The target is an AbrB/MazE/SpoVT family DNA-binding domain-containing protein from the Bacteroidota/Chlorobiota group, with the sequence: MATRKRKGMWIKNSSTKPVAIEMATRKVSLSPGQKLLISAEEVRDTTLRANLQVRAISIVRPSSDEEEEALQRYLAGDGPEVAAPEEDVPDPEEL

The starting design is a 65-residue helical minibinder: SEERKEEYREVMEKYPEQIRNFIERQGGKVSAKALILALEVLAADPDATPKDAEMYLKNIVAENN

Predicted complex (target, then binder):
Amino acid sequence: MATRKRKGMWIKNSSTKPVAIEMATRKVSLSPGQKLLISAEEVRDTTLRANLQVRAISIVRPSSDEEEEALQRYLAGDGPEVAAPEEDVPDPEEL
Amino acid sequence: SEERKEEYREVMEKYPEQIRNFIERQGGKVSAKALILALEVLAADPDATPKDAEMYLKNIVAENN
């Protein structure tokens, strides 16, 4: 069985109210409908998971490697925030 | 692709109850697109426990057809 690398996730505030999430890595705020890319580490964050438990946020899709690299650059203060994909972004990984 | 199909098969073997619960929560009417997304989310975290898998699947943004 091949070992796969953990990936980050795009999340979305699927509620009608702003959601604030204080993760160990950073504090984020999401307007209703806003998407945010979180790292594989942040997927395991207890505060993030609490927001999943109460269904304040939803999972959109896994990140790509390029998106993960851009996120790490942003978190290090060396790049812009990763832009949310447009609604008609390329399909999930090909079958 | 054959590799992608193998990943989905492995995920289905690893989390059979969680995937069944996902489908049942949708009233048995889950789109193929939503099911593939669920499989991709589970494949993205190979260390997920069954409890983690259930949490992920409860929170997927799925389109109804």

The site pairs a hydrophobic patch (target Val43, Leu52, Ile59 and Pro62) with exposed backbone and basic side chains, including target Arg4, Arg44 and Arg49. Binder helices 3 and 4 cover the patch, while acidic residues in helix 1, helix 4 and the loop before it meet the arginines. Every structure and binding outcome here is computed rather than measured. Each variant edits the binder and is compared with the incumbent, the best design so far.

The first variant combines Ser1 to Leu, Glu40 to Asn and Ile60 to Tyr, and is predicted to fall far short of the starting design. Binder residue 1 has no steady partner in either form, Asn40 settles against target Pro62, and Tyr60 only grazes the target's strand, much as isoleucine does. These small changes do not explain the loss.

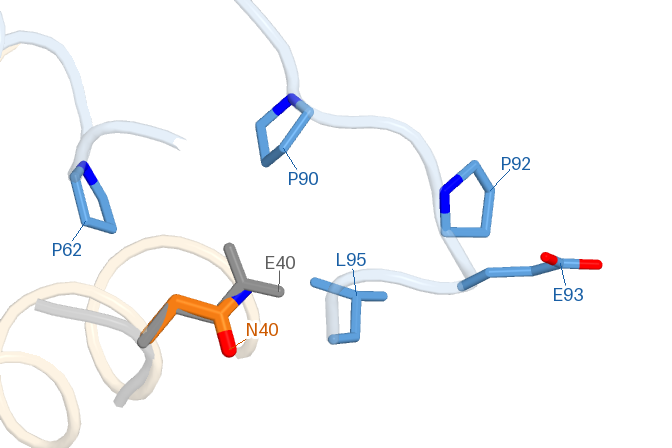
Glu40 to Asn, with the old side chain gray, the new one orange, and target residues including Pro62 and Leu95 blue. Each close-up shows one of several predicted models, with close polar atoms joined by dashes; the text goes by what most predictions agree on, which may be fewer bonds.

When Glu7 to Gln and Ile60 to Trp are applied, predicted binding weakens. Binder Gln7 still rests on target Arg4, and Trp60 merely brushes target Ile59 and Val60. Binder Val41 and Met55 lose their packing on target Pro62 and Arg49, respectively, so the larger ring may disturb the fit while burying little itself.

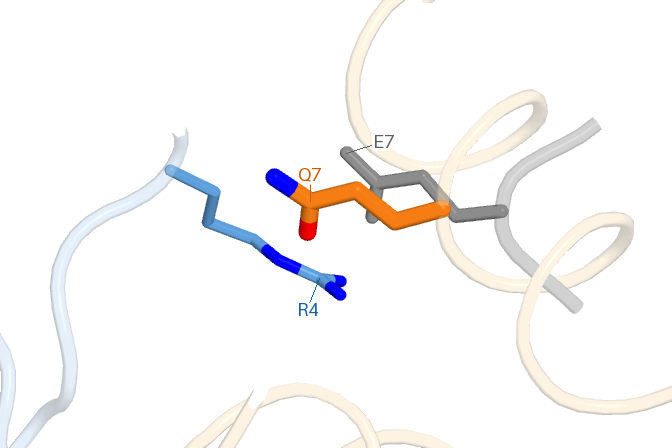
Glu7 to Gln beside target Arg4.

There is reason to expect that Ala43 to Glu, Ala44 to Tyr and Asp52 to Phe make binding much weaker. In the incumbent, the alanine backbones hydrogen-bond to target Arg4 and Lys7, and Asp52 pairs with target Arg49. The variant cannot be placed reliably, so crowding at the end of helix 3 and loss of the salt bridge are only plausible causes.

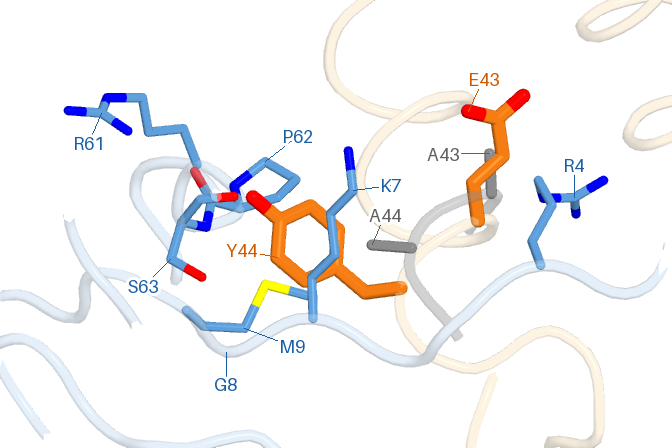
Ala44 to Tyr and Ala43 to Glu, laid onto the incumbent's pose near target Arg4, Lys7 and Pro62.

After Glu40 to Ser, Asp52 to Glu and Tyr56 to Leu, the binder shows a loss in computed affinity. Ser40 lies against target Pro62, and Glu52 preserves the salt bridge to target Arg49. Leu56 keeps target Ile59 but lacks tyrosine's packing on target Val43 and hydrogen bond to Arg49, so its shorter reach may contribute.

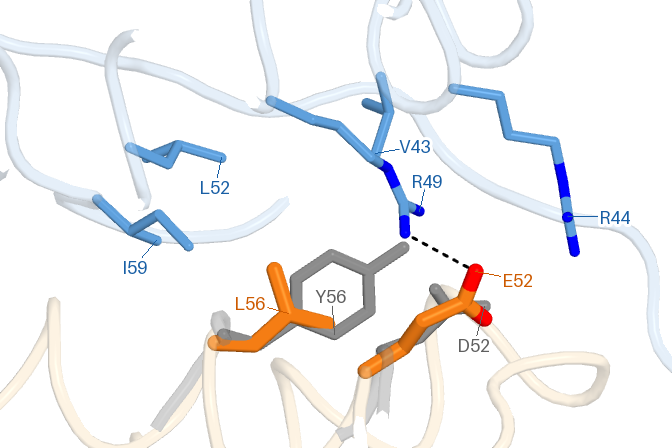
Tyr56 to Leu and Asp52 to Glu near target Val43, Arg49 and Ile59.

With Asp45 to Tyr and Met55 to Tyr installed, the design is modelled as a far inferior binder. In the loop, Tyr45 gives up a salt bridge to target Arg44 for backbone hydrogen bonds and packing around target Lys7, Met9 and Pro62. Residue 55 shifts from target Arg49 and Leu52 to Gln53. Added aromatic contact apparently fails to repay what is displaced.

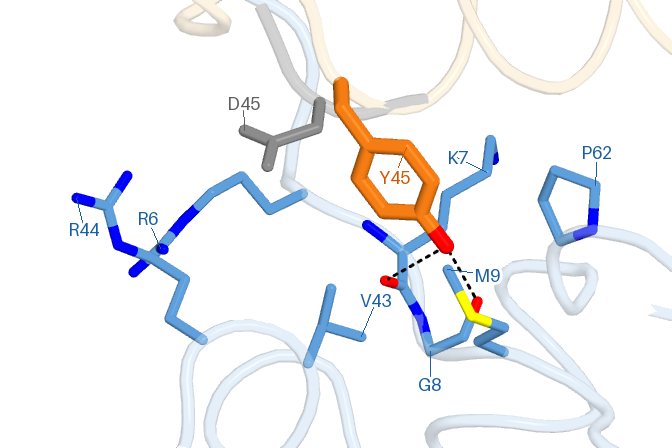
Asp45 to Tyr among target Lys7, Met9, Val43 and Arg44.

Assessed with Glu7 to Arg, Tyr8 to Arg and Lys58 to Leu, the binder is predicted to outperform the incumbent. Leu58 removes a positive charge from beside target Arg55, and binder Asn59 gains a hydrogen bond to the backbone of target Ile57. Relief of repulsion is a likely reason, since Arg7 introduces a like charge near target Arg4 and Arg8 finds no steady partner, though no edit is isolated. All three carry forward.

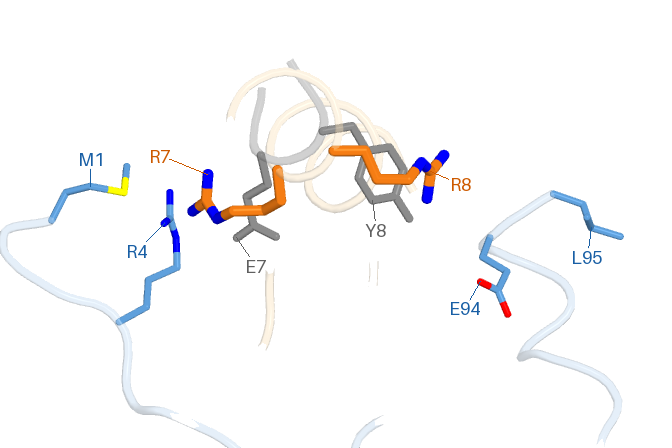
Glu7 to Arg and Tyr8 to Arg near target Arg4, Glu94 and Leu95.

Applying Arg7 to Glu, Leu58 to Lys and Asn59 to Asp is expected to weaken binding. Glu7 removes the like-charge pairing with target Arg4, and Lys58 makes no lasting contact. Asp59 retains a hydrogen bond to the backbone of target Ile59 but loses those to target Leu52 and Ile57, probably because a carboxylate, unlike an amide, cannot donate to carbonyls.

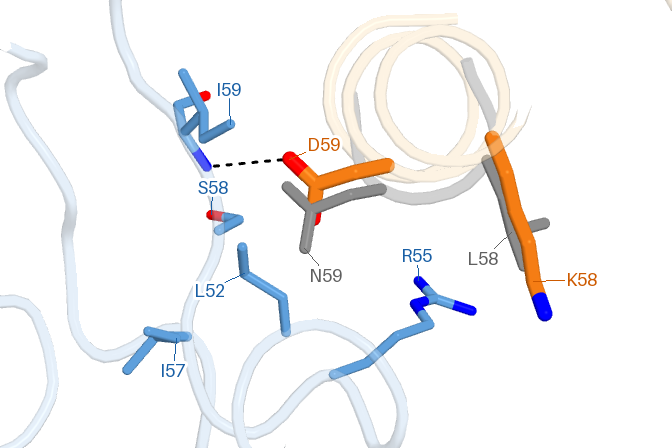
Asn59 to Asp and Leu58 to Lys near target Leu52, Arg55 and Ile57.

Much weaker binding is expected from Val41 to Ala, Asn59 to Arg and Glu63 to Gln. Ala41 surrenders most of valine's packing on target Met9, Ile59 and Pro62. Arg59 loses the backbone hydrogen bonds and brings positive charge toward target Arg55, while Gln63 trades a salt bridge with target Lys12 for a hydrogen bond to target Ser58. Any of these could contribute.

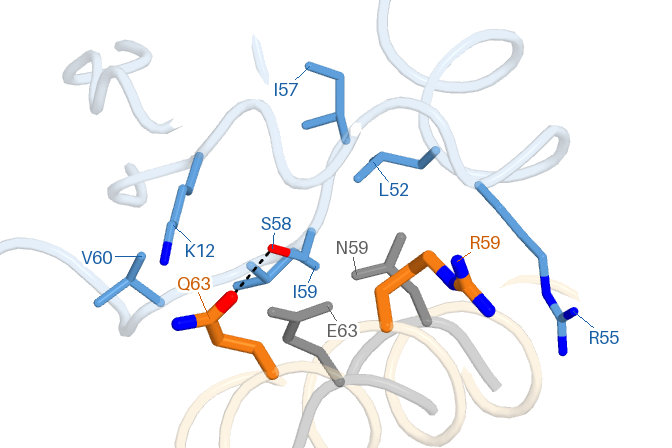
Asn59 to Arg and Glu63 to Gln near target Lys12, Arg55 and Ser58.

After Arg7 to Asp and Glu40 to Ser, the binder shows a gain in predicted affinity. Asp7 rests on target Arg4 without the former repulsion. Where Glu40 skims target Pro62, Ser40 packs against Leu95 in the target's acidic tail, and binder Arg4, Lys33 and Leu37 also gain tail contacts. A small neutral residue may let the tail approach, although Ser40 also appeared in a weaker variant, so context seems to matter. Both edits join the incumbent.

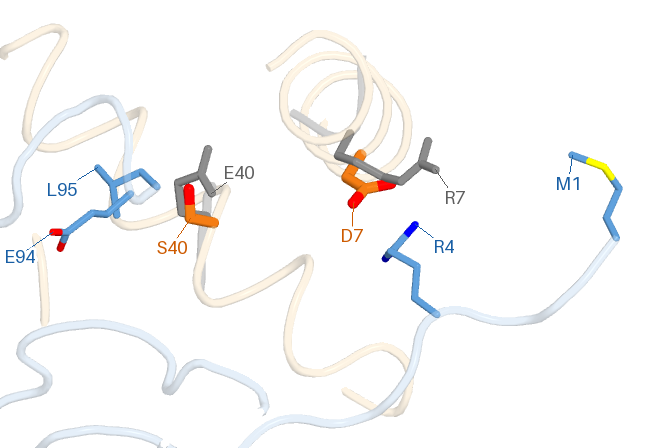
Arg7 to Asp and Glu40 to Ser near target Arg4 and Leu95.

With Ala44 to Leu and Glu63 to Ala installed, the design is a predicted inferior binder. Leu44 reaches target Met9 but loses the backbone-to-backbone hydrogen bond with target Lys7, suggesting that bulk holds the chains apart. Ala63 forfeits a hydrogen bond to target Ser14 and most of the contact with target Ser58.

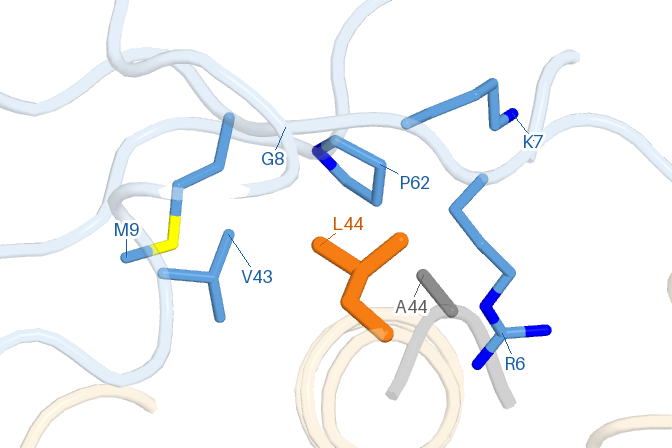
Ala44 to Leu beside target Lys7, Met9 and Pro62.

A variant bearing Lys33 to Tyr, Pro46 to Tyr and Ala62 to Glu is computed to underperform the incumbent by a wide margin. Tyr33 extends along the target's tail, Tyr46 adds a hydrogen bond to the backbone of target Arg4, and Glu62 leans on target Arg55. These gains do not explain the result. Losing proline's rigidity may matter, as may the lost contact of binder Asp7 with target Arg4.

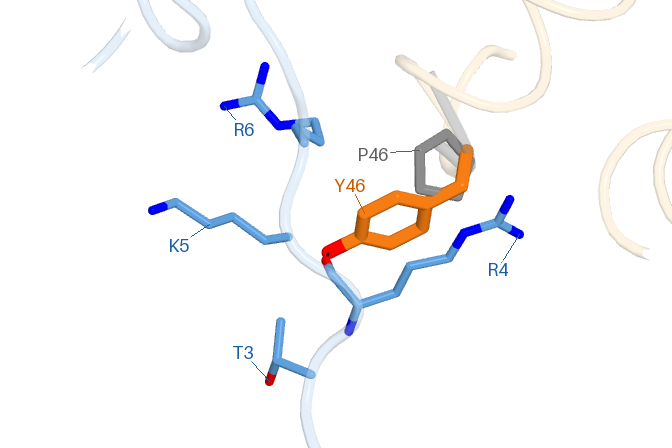
Pro46 to Tyr against target Arg4, Lys5 and Arg6.

When Ala44 to Glu and Asn59 to Glu are applied, modelled binding weakens sharply. Glu44 forms salt bridges with target Arg4 and Lys7, and Glu59 with target Arg55, but both positions lose their hydrogen bonds to the target's backbone. Complementary charge seems a poor substitute for a close fit here.

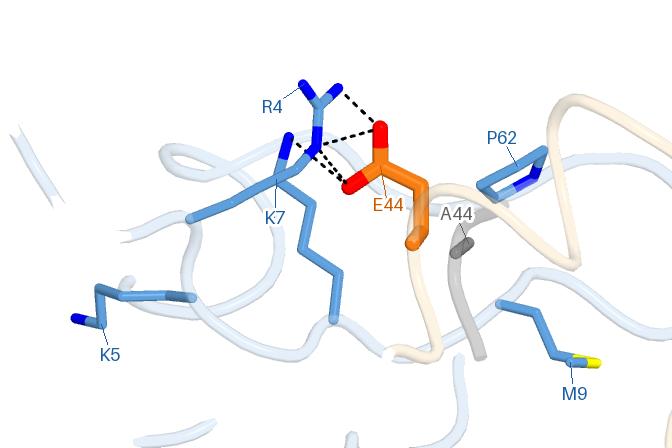
Ala44 to Glu near target Arg4, Lys7 and Pro62.

There is reason to expect far weaker binding from Arg8 to Met, Pro46 to Ala and Asn64 to Val. Met8 drops the hydrogen bond that the incumbent's Arg8 makes to the backbone of target Leu95. Ala46 touches target Arg4 but no longer Lys5 or Arg6, and Val64 loses only faint contacts. A looser loop and a lost hold on the tail may both contribute.

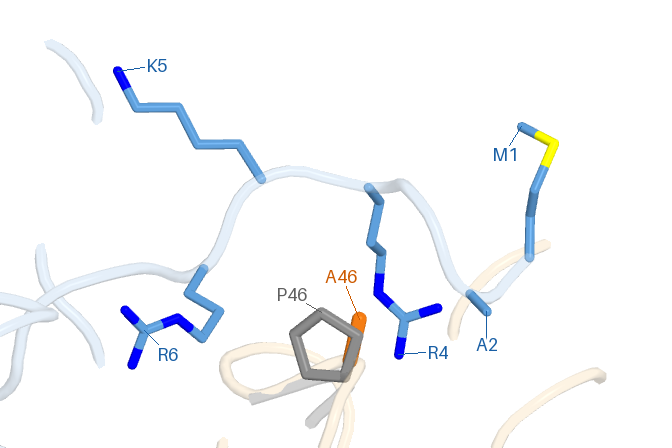
Pro46 to Ala beside target Arg4, Lys5 and Arg6.

After Val41 to Gly and Met55 to Leu, computed affinity falls. Leu55 keeps target Leu52 and Gln53 and adds Arg49, whereas Gly41 leaves target Ile59 and scarcely reaches Met9 and Pro62. Glycine offers no side chain and favors helices poorly, which makes it the likelier cause.

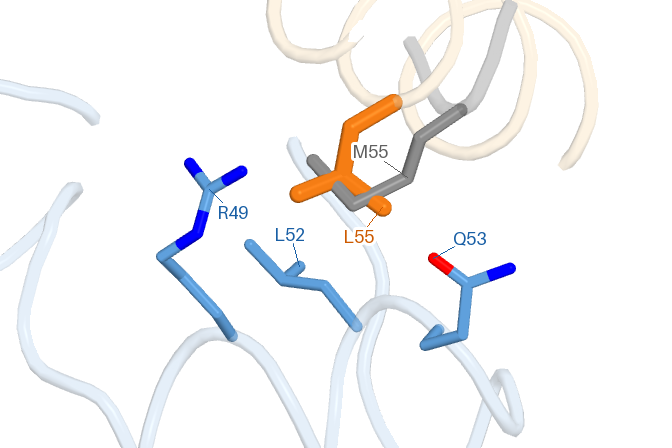
Met55 to Leu near target Arg49, Leu52 and Gln53.

With Asp52 to Asn and Asn59 to Ile in place, the binder is predicted to be far inferior. Asn52 replaces salt bridges to target Arg44 and Arg49 with a hydrogen bond to the latter. Ile59 of the binder lies against target Leu52 and Arg55 without bonding to the backbone. Both edits thus weaken polar contacts of helix 4, probably at a cost.

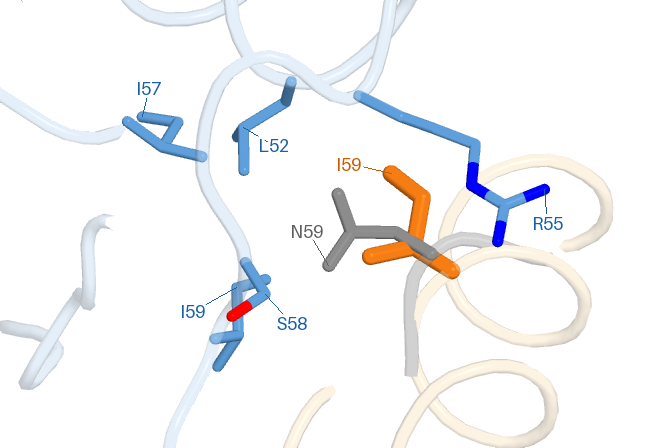
Asn59 to Ile among target Leu52, Arg55 and Ile57.

Assessed with Met55 to Tyr and Glu63 to Pro, the binder is expected to underperform the incumbent. Tyr55 keeps target Leu52 and hydrogen-bonds to the backbone of target Arg49. Pro63 leaves target Ser14 and Ser58 for Val89. Proline may distort the end of helix 4, where binder Asn59 also loses some hydrogen bonding.

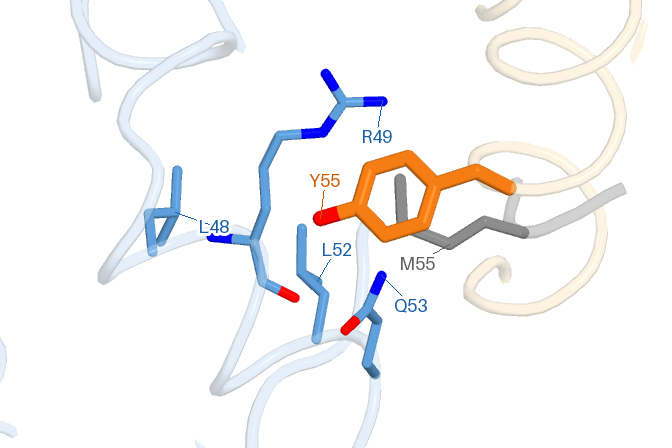
Met55 to Tyr beside target Arg49, Leu52 and Gln53.

When Leu37 to Glu and Asp47 to Leu are applied, predicted binding weakens greatly. Glu37 loses all of leucine's packing on target Arg61, Pro90 and Leu95, and binder Arg4 and Lys33 also release the tail. Leu47 cannot keep the salt bridge to target Arg6. The chemistry appears mismatched at both positions, with an acid facing the acidic tail and a hydrocarbon facing arginines.

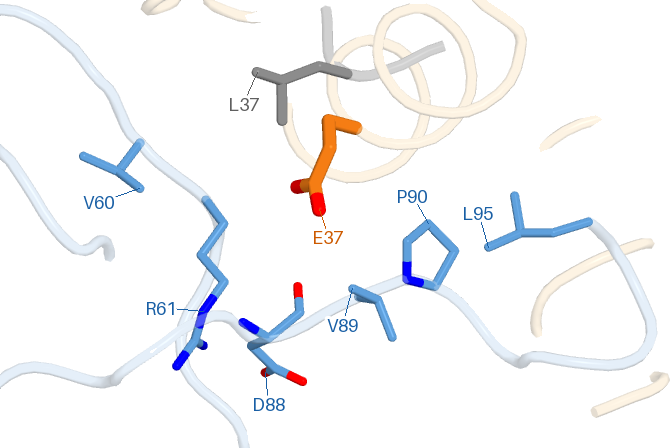
Leu37 to Glu near target Arg61, Asp88, Pro90 and Leu95.

Val41 to Leu and Ala48 to Leu are expected to leave binding about the same. Leu41 loses target Met9 but still covers Ile59 and Pro62, and Leu48 has no settled partner. Binder Asp52 loses target Arg44, and Asn59 its hydrogen bonds to target Ile57 and Ile59, so these contacts are either dispensable or offset by new packing, such as binder Tyr56 on target Met9. The incumbent stays.

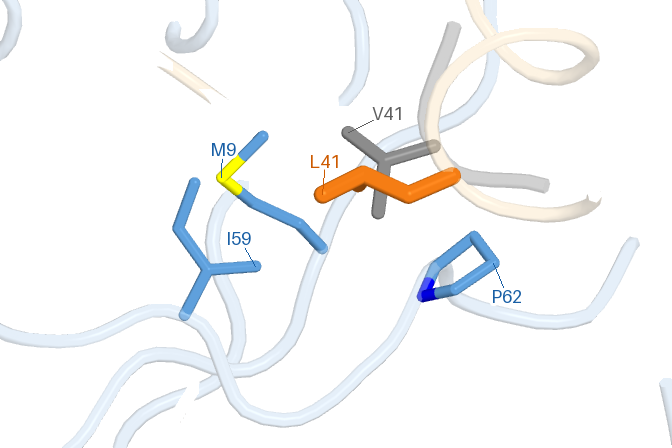
Val41 to Leu against target Met9, Ile59 and Pro62.

After Ser40 to Phe, Asn59 to Glu and Ala62 to Asp, the binder shows a large loss in predicted affinity. Phe40 meets target Pro62 instead of Leu95, Glu59 exchanges backbone hydrogen bonds for packing, and Asp62 loses a faint contact with target Arg55. Binder Arg4 also lets go of target Glu93, so both the tail and the strand may fit less well.

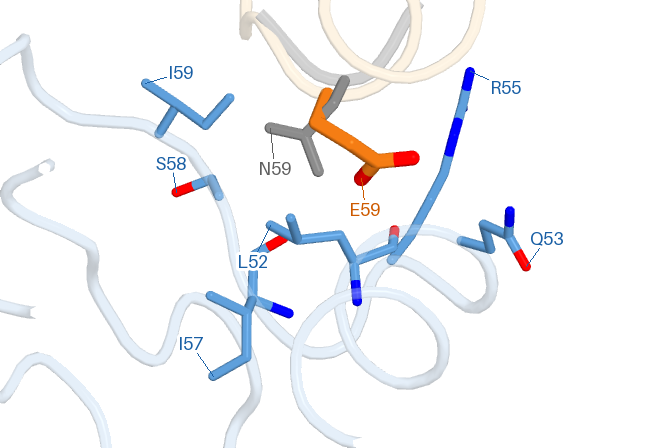
Asn59 to Glu near target Leu52, Ile57 and Ile59.

The best design overall carries Glu7 to Asp, Tyr8 to Arg, Glu40 to Ser and Lys58 to Leu. Its interface is confidently modelled, and it is predicted to bind far better than the start. Its sequence is: SEERKEDRREVMEKYPEQIRNFIERQGGKVSAKALILALSVLAADPDATPKDAEMYLLNIVAENN

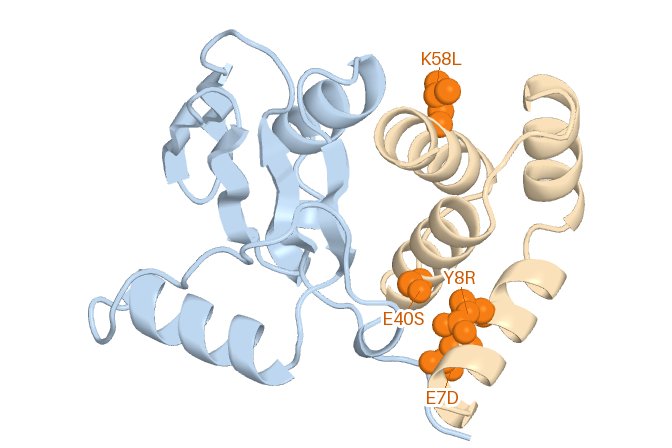
The final complex, with the target pale blue, the binder pale orange and side chains that differ from the start as orange spheres.

Because the edits come in groups, preferences at single positions remain inferences. The predictions favor a hydrophobic center, with binder Leu37 against target Arg61 and the tail, valine or leucine at 41 over target Ile59 and Pro62, and binder Met55 and Tyr56 alongside. Around it they favor acids at binder positions 10, 45, 47 and 52, facing target Arg4, Arg6, Arg44 and Arg49. The favored combinations also put Asp7 by target Arg4, a neutral residue 58 by target Arg55, and binder Arg4, Arg8 and a small residue 40 along the tail.

The target's exposed backbone appears best served by binder Ala44, Pro46 and Asn59, which offer small size, rigidity and a hydrogen-bonding amide, respectively. Every variant replacing one of them is predicted to bind less well. The predictions argue against bulk at binder position 44, a shortened side chain at 41, an acid at 37, and giving up backbone hydrogen bonds for extra packing or salt bridges.